The target is a C-type lectin domain-containing protein from Scleropages formosus.

Target sequence: MKVERDQLQMSYSLLETERDQLQTNYSSLVMAKEHYIPFFHLSSAERLKACPQGWTCFSSKLYYISTERKSWSESQKDCKERGADLVIINNEEEQDFISQFTGPFWIGLSDREREGTWKWVDGTTLQEGQGYWKENQPDNYNENESCAETAKSNSQKTWNDFQCDEKLSWICEKEG

Starting minibinder: DSEPAFGVEIKDLEFIEVIPLLNAKGIPDTYYLFFLDRASGKYVIIHLFKGEIIQSNLVSRERLLKEIKRVLSQ

Modelled complex:
């Protein structure tokens, strides 16, 4: 009886392991099929499209995600040299996209022209109550020009004001 | 040891693995897909965000294993 019970317990443990492995494999296959069904809707002649080397593509835009660090002004200068601007975050979809990258990154938003008035690099003003500022941001204690940065977080509110002379990574954007 | 997977034919891709990442709301909106490209014998890593391919790279086996490890650590 004790030997038979020990054999049954060992068999049960092996079956649990096998079940868990099969379940993991099945879930991976289902996820692969469901999440690359767009690839299956392509003809057999379809090919992966190029995103230019060094760029990331999303929603018909190109994004350059730097590995270097520069001040806000030097980051915008670098973007201009690439035919782009520091990223402008216009909506929740773009915020979610940008927020998946670790950061911190400069974005194309500052109050350099007029303190307390946040403007994008295209000259448009951030409206009151808009934006994805972290809690209690932007901070009113900043005496110098402030520039906006963003970093991956457990919240959709990821923006912080920072001294524009700080060296951070940055994100450029341009139309595709 | 990484380059764009430009022109790789989708029919030549053999699935290896998928790794989902959860966003701040606990929703899997990011996926890394890993394939063998039978035509070149190299590997393809596809980064999906909300159903769009935001990056695709053709890589060596060594780079593939490094990327799998990196993605799992996120």
């Amino acid at each position: 009886m004790k030997v038979e019970r020990d054999q049954l317990q060992m068999s049960y443990s092996l079956l649990e392991t096998e079940r868990d492995q099969l379940q993991t494999n099945y879930s991976s296959l289902v996820m692969a099929k469901e999440h690359y069904i767009p690839f299956f809707h392509l003809s057999s002649a379809e090919r992966l499209k190029a995103c230019p080397q060094g760029w990331t593509c999303f929603s018909s835009k190109l994004y350059y995600i730097s590995t270097e660090r520069k001040s806000w002004s030097e980051s915008q200068k670098d973007c201009k040299e690439r035919g782009a601007d520091l990223v402008i975050i216009n909506n929740e979809e773009e915020q979610d996209f940008i927020s998946q990258f670790t950061g911190p990154f400069w974005i194309g938003l500052s109050d350099r022209e007029r303190e307390g008035t946040w403007k994008w690099v295209d000259g448009t003003t951030l409206q009151e109550g808009q934006g994805y500022w972290k809690e209690n941001q932007p901070d009113n204690y900043n005496e110098n020009e402030s520039c906006a940065e963003t970093a991956k977080s457990n919240s959709q509110k990821t923006w912080n004001d920072f001294q524009c002379d700080e060296k951070l990574s940055w994100i450029c954007e341009k139309e595709g | 040891d990484s380059e764009p997977a430009f022109g790789v034919e989708i029919k030549d891709l053999e699935f290896i693995e998928v790794i989902p990442l959860l966003n701040a709301k606990g929703i899997p909106d990011t996926y890394y897909l890993f394939f063998l490209d039978r035509a070149s014998g190299k590997y393809v890593i596809i980064h999906l965000f909300k159903g769009e391919i935001i990056q695709s790279n053709l890589v060596s086996r060594e780079r593939l294993l490094k990327e799998i490890k990196r993605v799992l650590s996120q």

All structures and binding effects here are computed estimates, and none has been tested by experiment.

## Mutant 1: F49L

What does F49L do to the starting design?

Prediction: It ranks worse and is discarded. Binder F49, on strand 4, rests against target F58, D96, F97 and Q100. The mutant cannot be placed with confidence, so its contacts are unknown, but leucine may be too small for this partly aromatic patch.

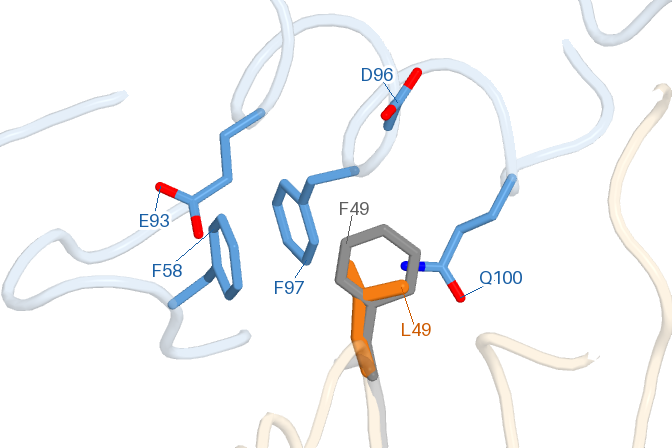
F49L overlaid on the earlier pose near target F58, D96, F97 and Q100, with the old side chain gray, the new one orange and target residues blue. Dashes in these pictures mark polar contacts in a single prediction; some don't hold up in repeat predictions, and the text doesn't count them.

## Mutant 2: F6D

How does the loop substitution F6D fare?

Prediction: Binding is stronger, and this mutant becomes the incumbent, the best design so far. Phenylalanine only packs against target A50. Aspartate keeps that contact and adds a hydrogen bond to the A50 backbone, a likely source of the gain. Binder I10 also picks up target R47.

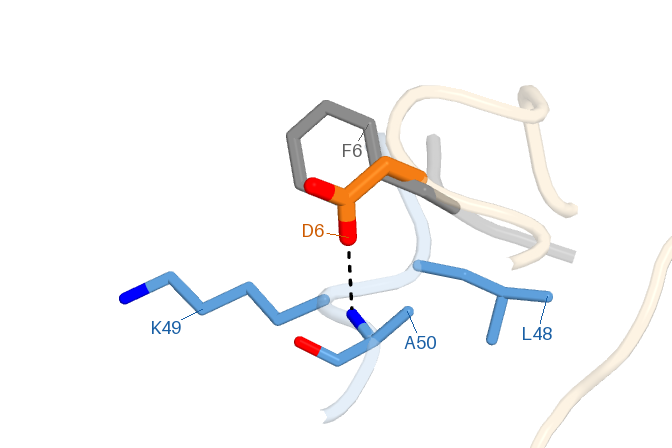
F6D beside target L48, K49 and A50.

## Mutant 3: I53R

What follows from I53R on strand 5?

Prediction: The effect is negative. Isoleucine lies against target F40, whereas arginine meets target L48 and hydrogen-bonds to the K49 backbone. Binder I10 loses target A45 and R47. The new bond apparently cannot repay the lost packing.

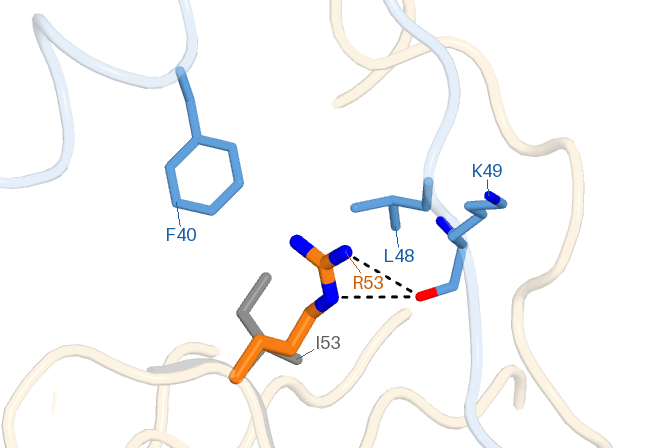
I53R with target F40, L48 and K49.

## Mutant 4: V8M

How does the loop respond to V8M?

Prediction: The substitution is expected to reduce affinity. Both residues form a backbone hydrogen bond with target L48, but binder D6 loses its bond to target A50, and binder I10 loses target A45 and R47. Despite new contacts elsewhere, the longer side chain seems to unsettle the loop.

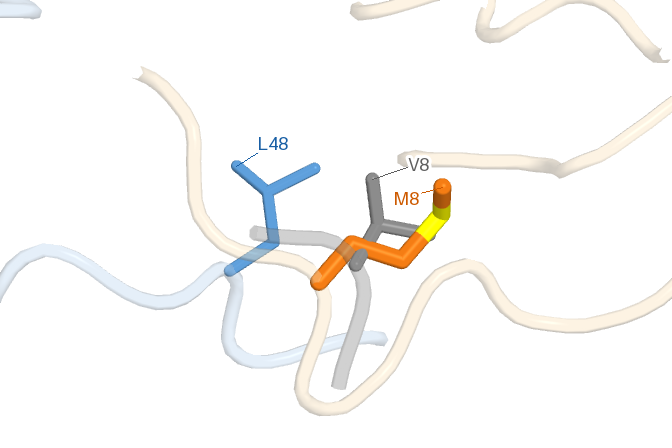
V8M next to target L48.

## Mutant 5: L72K

Does L72K, in the binder's helix, matter?

Prediction: It stabilizes the complex and is carried forward with F6D. Neither residue steadily touches the target, and binder I10 loses target A45 and R47, so the contacts do not explain the gain.

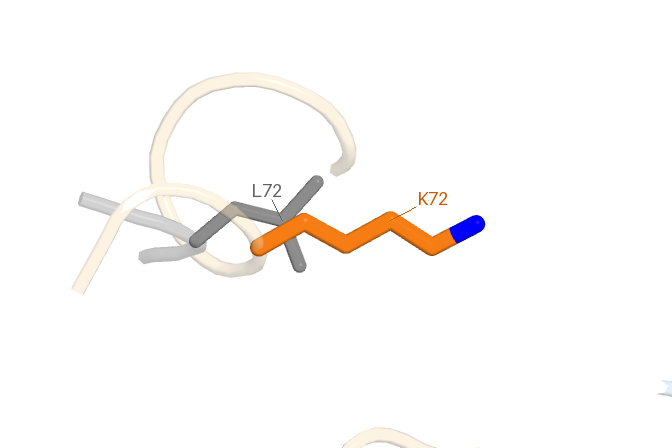
L72K, with no target residue near enough to draw.

## Mutant 6: E17L

What comes of E17L on strand 2?

Prediction: Binding is weaker. Neither side chain makes lasting contact with the target. Binder I10 regains target R47 while binder A24 loses target S155, an exchange that offers no clear cause.

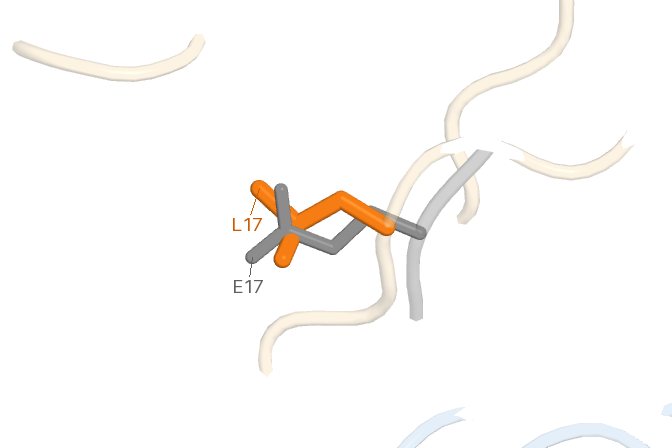
E17L, with no target residue in drawing range.

## Mutant 7: D6Y

How does D6Y compare with the incumbent?

Prediction: It ranks about the same, and D6 stays. Tyrosine still packs against target A50 but hydrogen-bonds to the backbone of target C51 instead, while neighboring contacts are both gained and lost. Aspartate and tyrosine each bond to the target backbone, which phenylalanine's side chain cannot do, suggesting that this ability matters more than size.

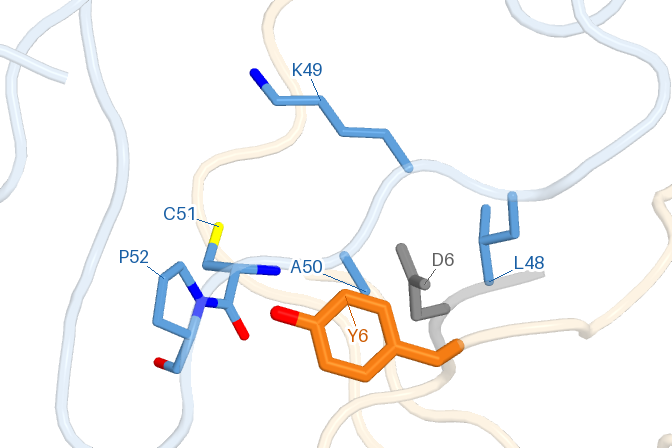
D6Y along target L48 to P52.

## Mutant 8: I54W

What is the effect of I54W on strand 5?

Prediction: It greatly destabilizes the complex. Binder I54 nestles against target T56, C57, F58 and F97, with a backbone hydrogen bond to C57. The mutant yields no reliable binding geometry, plausibly because tryptophan is too bulky for this site.

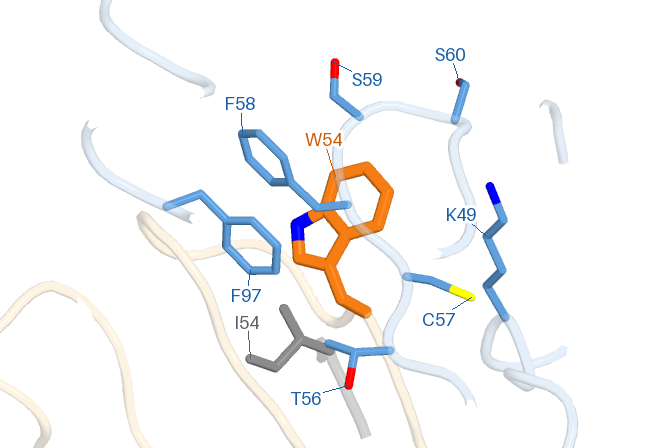
I54W among target residues including T56, C57, F58 and F97.

## Mutant 9: T30V

What happens with T30V on strand 3?

Prediction: Affinity is enhanced, and V30 joins D6 and K72 in the incumbent. Threonine only grazes target Q100, while valine packs against it. Replacing a hydroxyl with a methyl may suit the nonpolar stem of that glutamine. Binder F15 also gains target S28, although binder V18 loses target A32 and binder F49 loses Q100.

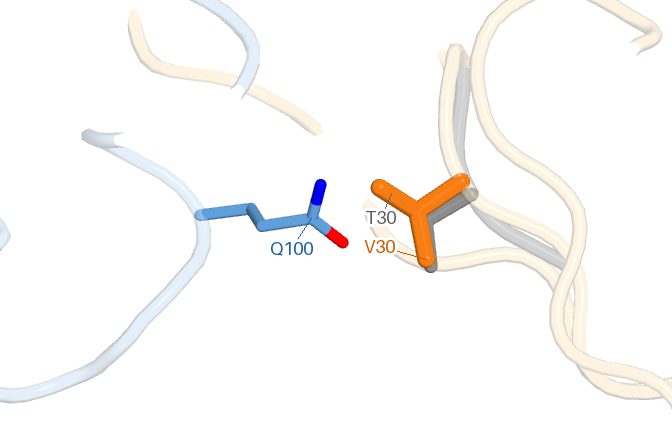
T30V beside target Q100.

## Mutant 10: F49Y

What does the added hydroxyl of F49Y do?

Prediction: Binding is much weaker. Tyrosine keeps target F58 and F97, reaches Q100 and hydrogen-bonds to the F97 backbone. However, it gives up target D96, and binder K50 loses its salt bridge to that residue. Accommodating the hydroxyl may displace these contacts. Given the leucine result, the site seems to need both phenylalanine's size and its nonpolar tip.

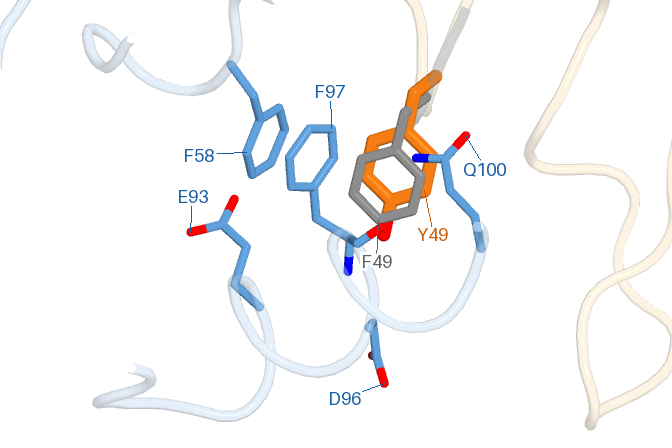
F49Y with target F58, E93, D96, F97 and Q100.

## Mutant 11: E17L

How does E17L fare now that V30 is present?

Prediction: The effect is roughly neutral, and E17 stays. Glutamate has no steady partner, and leucine merely brushes target L22. Elsewhere, binder L33 and I46 gain target F40, while binder Y31 loses target H35. Leucine offers no advantage in either background.

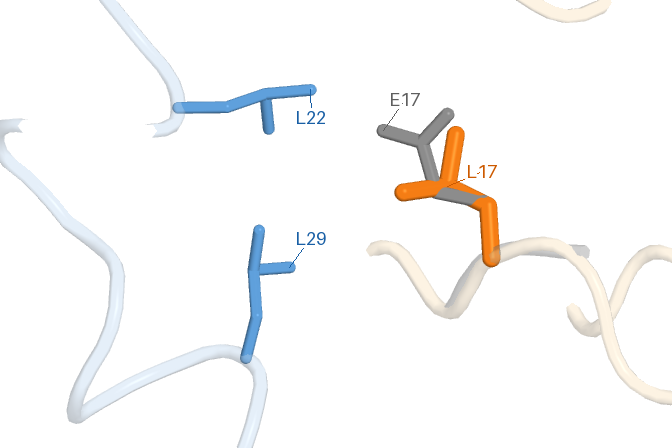
E17L near target L22 and L29, with the old binder overlaid on the new pose.

## Mutant 12: I54M

Where does I54M rank?

Prediction: It ranks worse. Methionine keeps target T56, F97 and the backbone bond to C57, and reaches Q100, but no longer packs against C57 or F58. Among other shifts, binder K25 loses its salt bridge to target E92. Compact, branched isoleucine appears to fit better than either a flexible chain or a large ring.

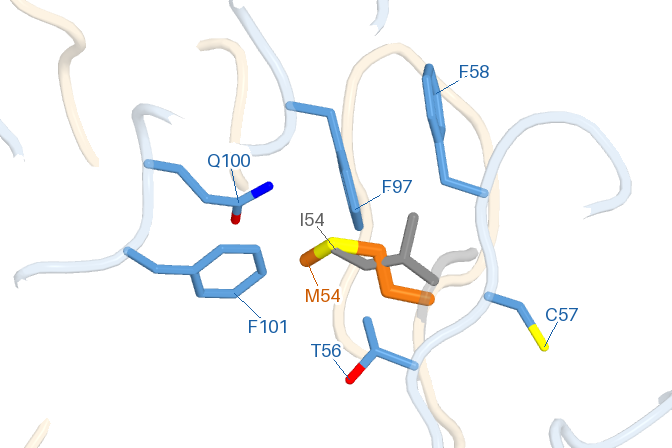
I54M with target T56, C57, F58, F97, Q100 and F101.

## Mutant 13: N57T

What does N57T on strand 5 change?

Prediction: Binding is essentially unchanged, so N57 remains. Neither polar side chain holds a target contact, and the loss of packing between binder F15 and target S28 has little apparent cost.

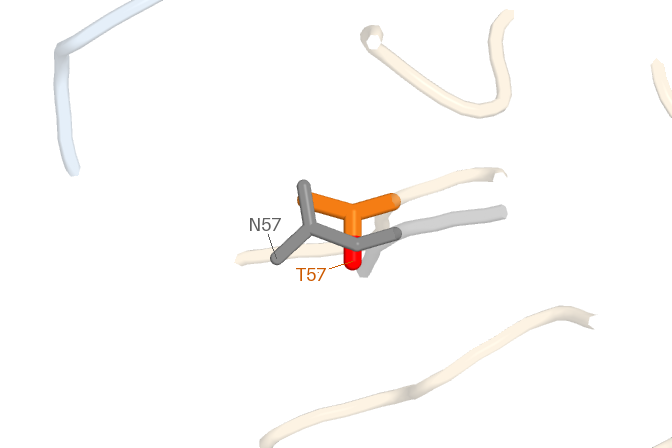
N57T, with no target residue close enough to show.

## Mutant 14: A39K

How does the loop substitution A39K turn out?

Prediction: It ranks level with the incumbent and is not kept. Like alanine, lysine finds no steady partner on the target. Binder V18 gains target A32 as binder F15 loses target S28.

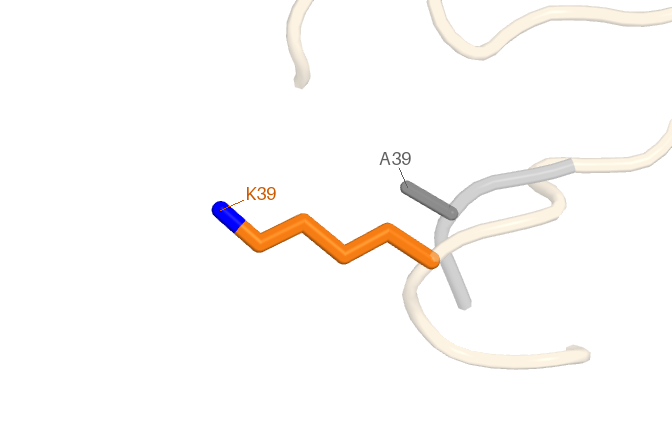
A39K, without any target residue in range.

## Mutant 15: E52G

What results from E52G on strand 5?

Prediction: The effect is strongly negative. Glutamate packs against target F58 and hydrogen-bonds to the S59 backbone. Glycine does neither and only skims target F39. Its flexibility may also loosen the strand that carries binder I54.

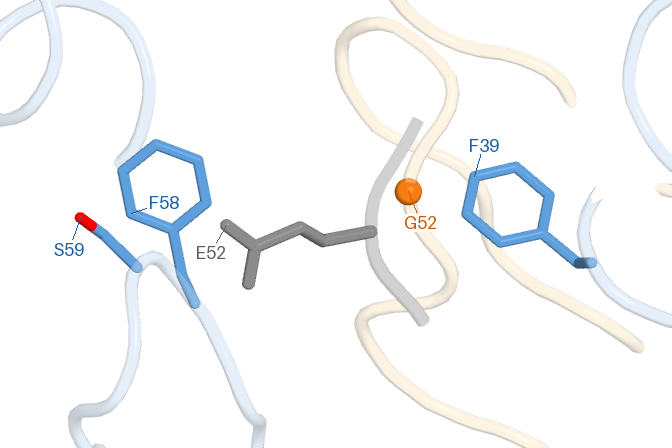
E52G with target F39, F58 and S59.

## What the predictions favor

The best design carries F6D + L72K + T30V. It ranks far better than the start, and its interface is modeled with confidence.

Final sequence: DSEPADGVEIKDLEFIEVIPLLNAKGIPDVYYLFFLDRASGKYVIIHLFKGEIIQSNLVSRERLLKEIKRVKSQ

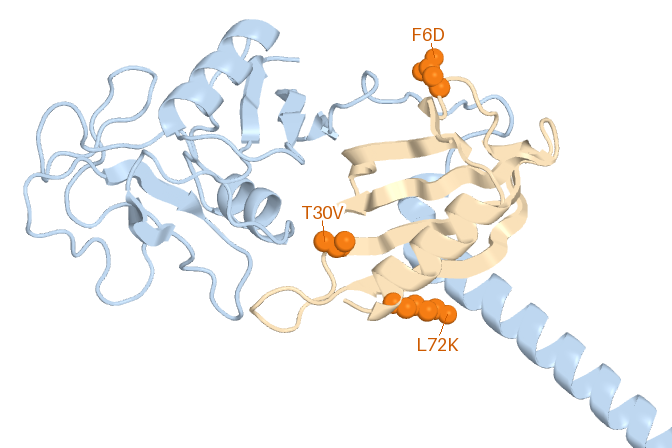
The final complex, with the target pale blue, the binder pale orange and the F6D, T30V and L72K side chains as orange spheres.

The predictions favor a close fit around target F58 and F97: phenylalanine at binder position 49, isoleucine at 54, and glutamate at 52, which also bonds to the target backbone. Isoleucine is preferred to arginine at binder position 53, and valine to threonine at 30, against target Q100.

Along target E46 to A50, the binder's loop supplies backbone hydrogen bonds. It does best with a hydrogen-bonding side chain at position 6, aspartate or tyrosine, and with valine at 8. The model also retains salt bridges from binder E9, K25 and K50 to target R47, E92 and D96, respectively, though none is tested by direct substitution. Lysine at binder position 72 is favored for reasons the contacts leave open.

The predictions argue against shrinking binder F49 or adding a hydroxyl to it, putting longer or bulkier side chains at binder positions 8, 53 or 54, and removing the side chain of binder E52. The substitutions tried at binder positions 17, 39 and 57, which have little or no target contact, bring no predicted gain.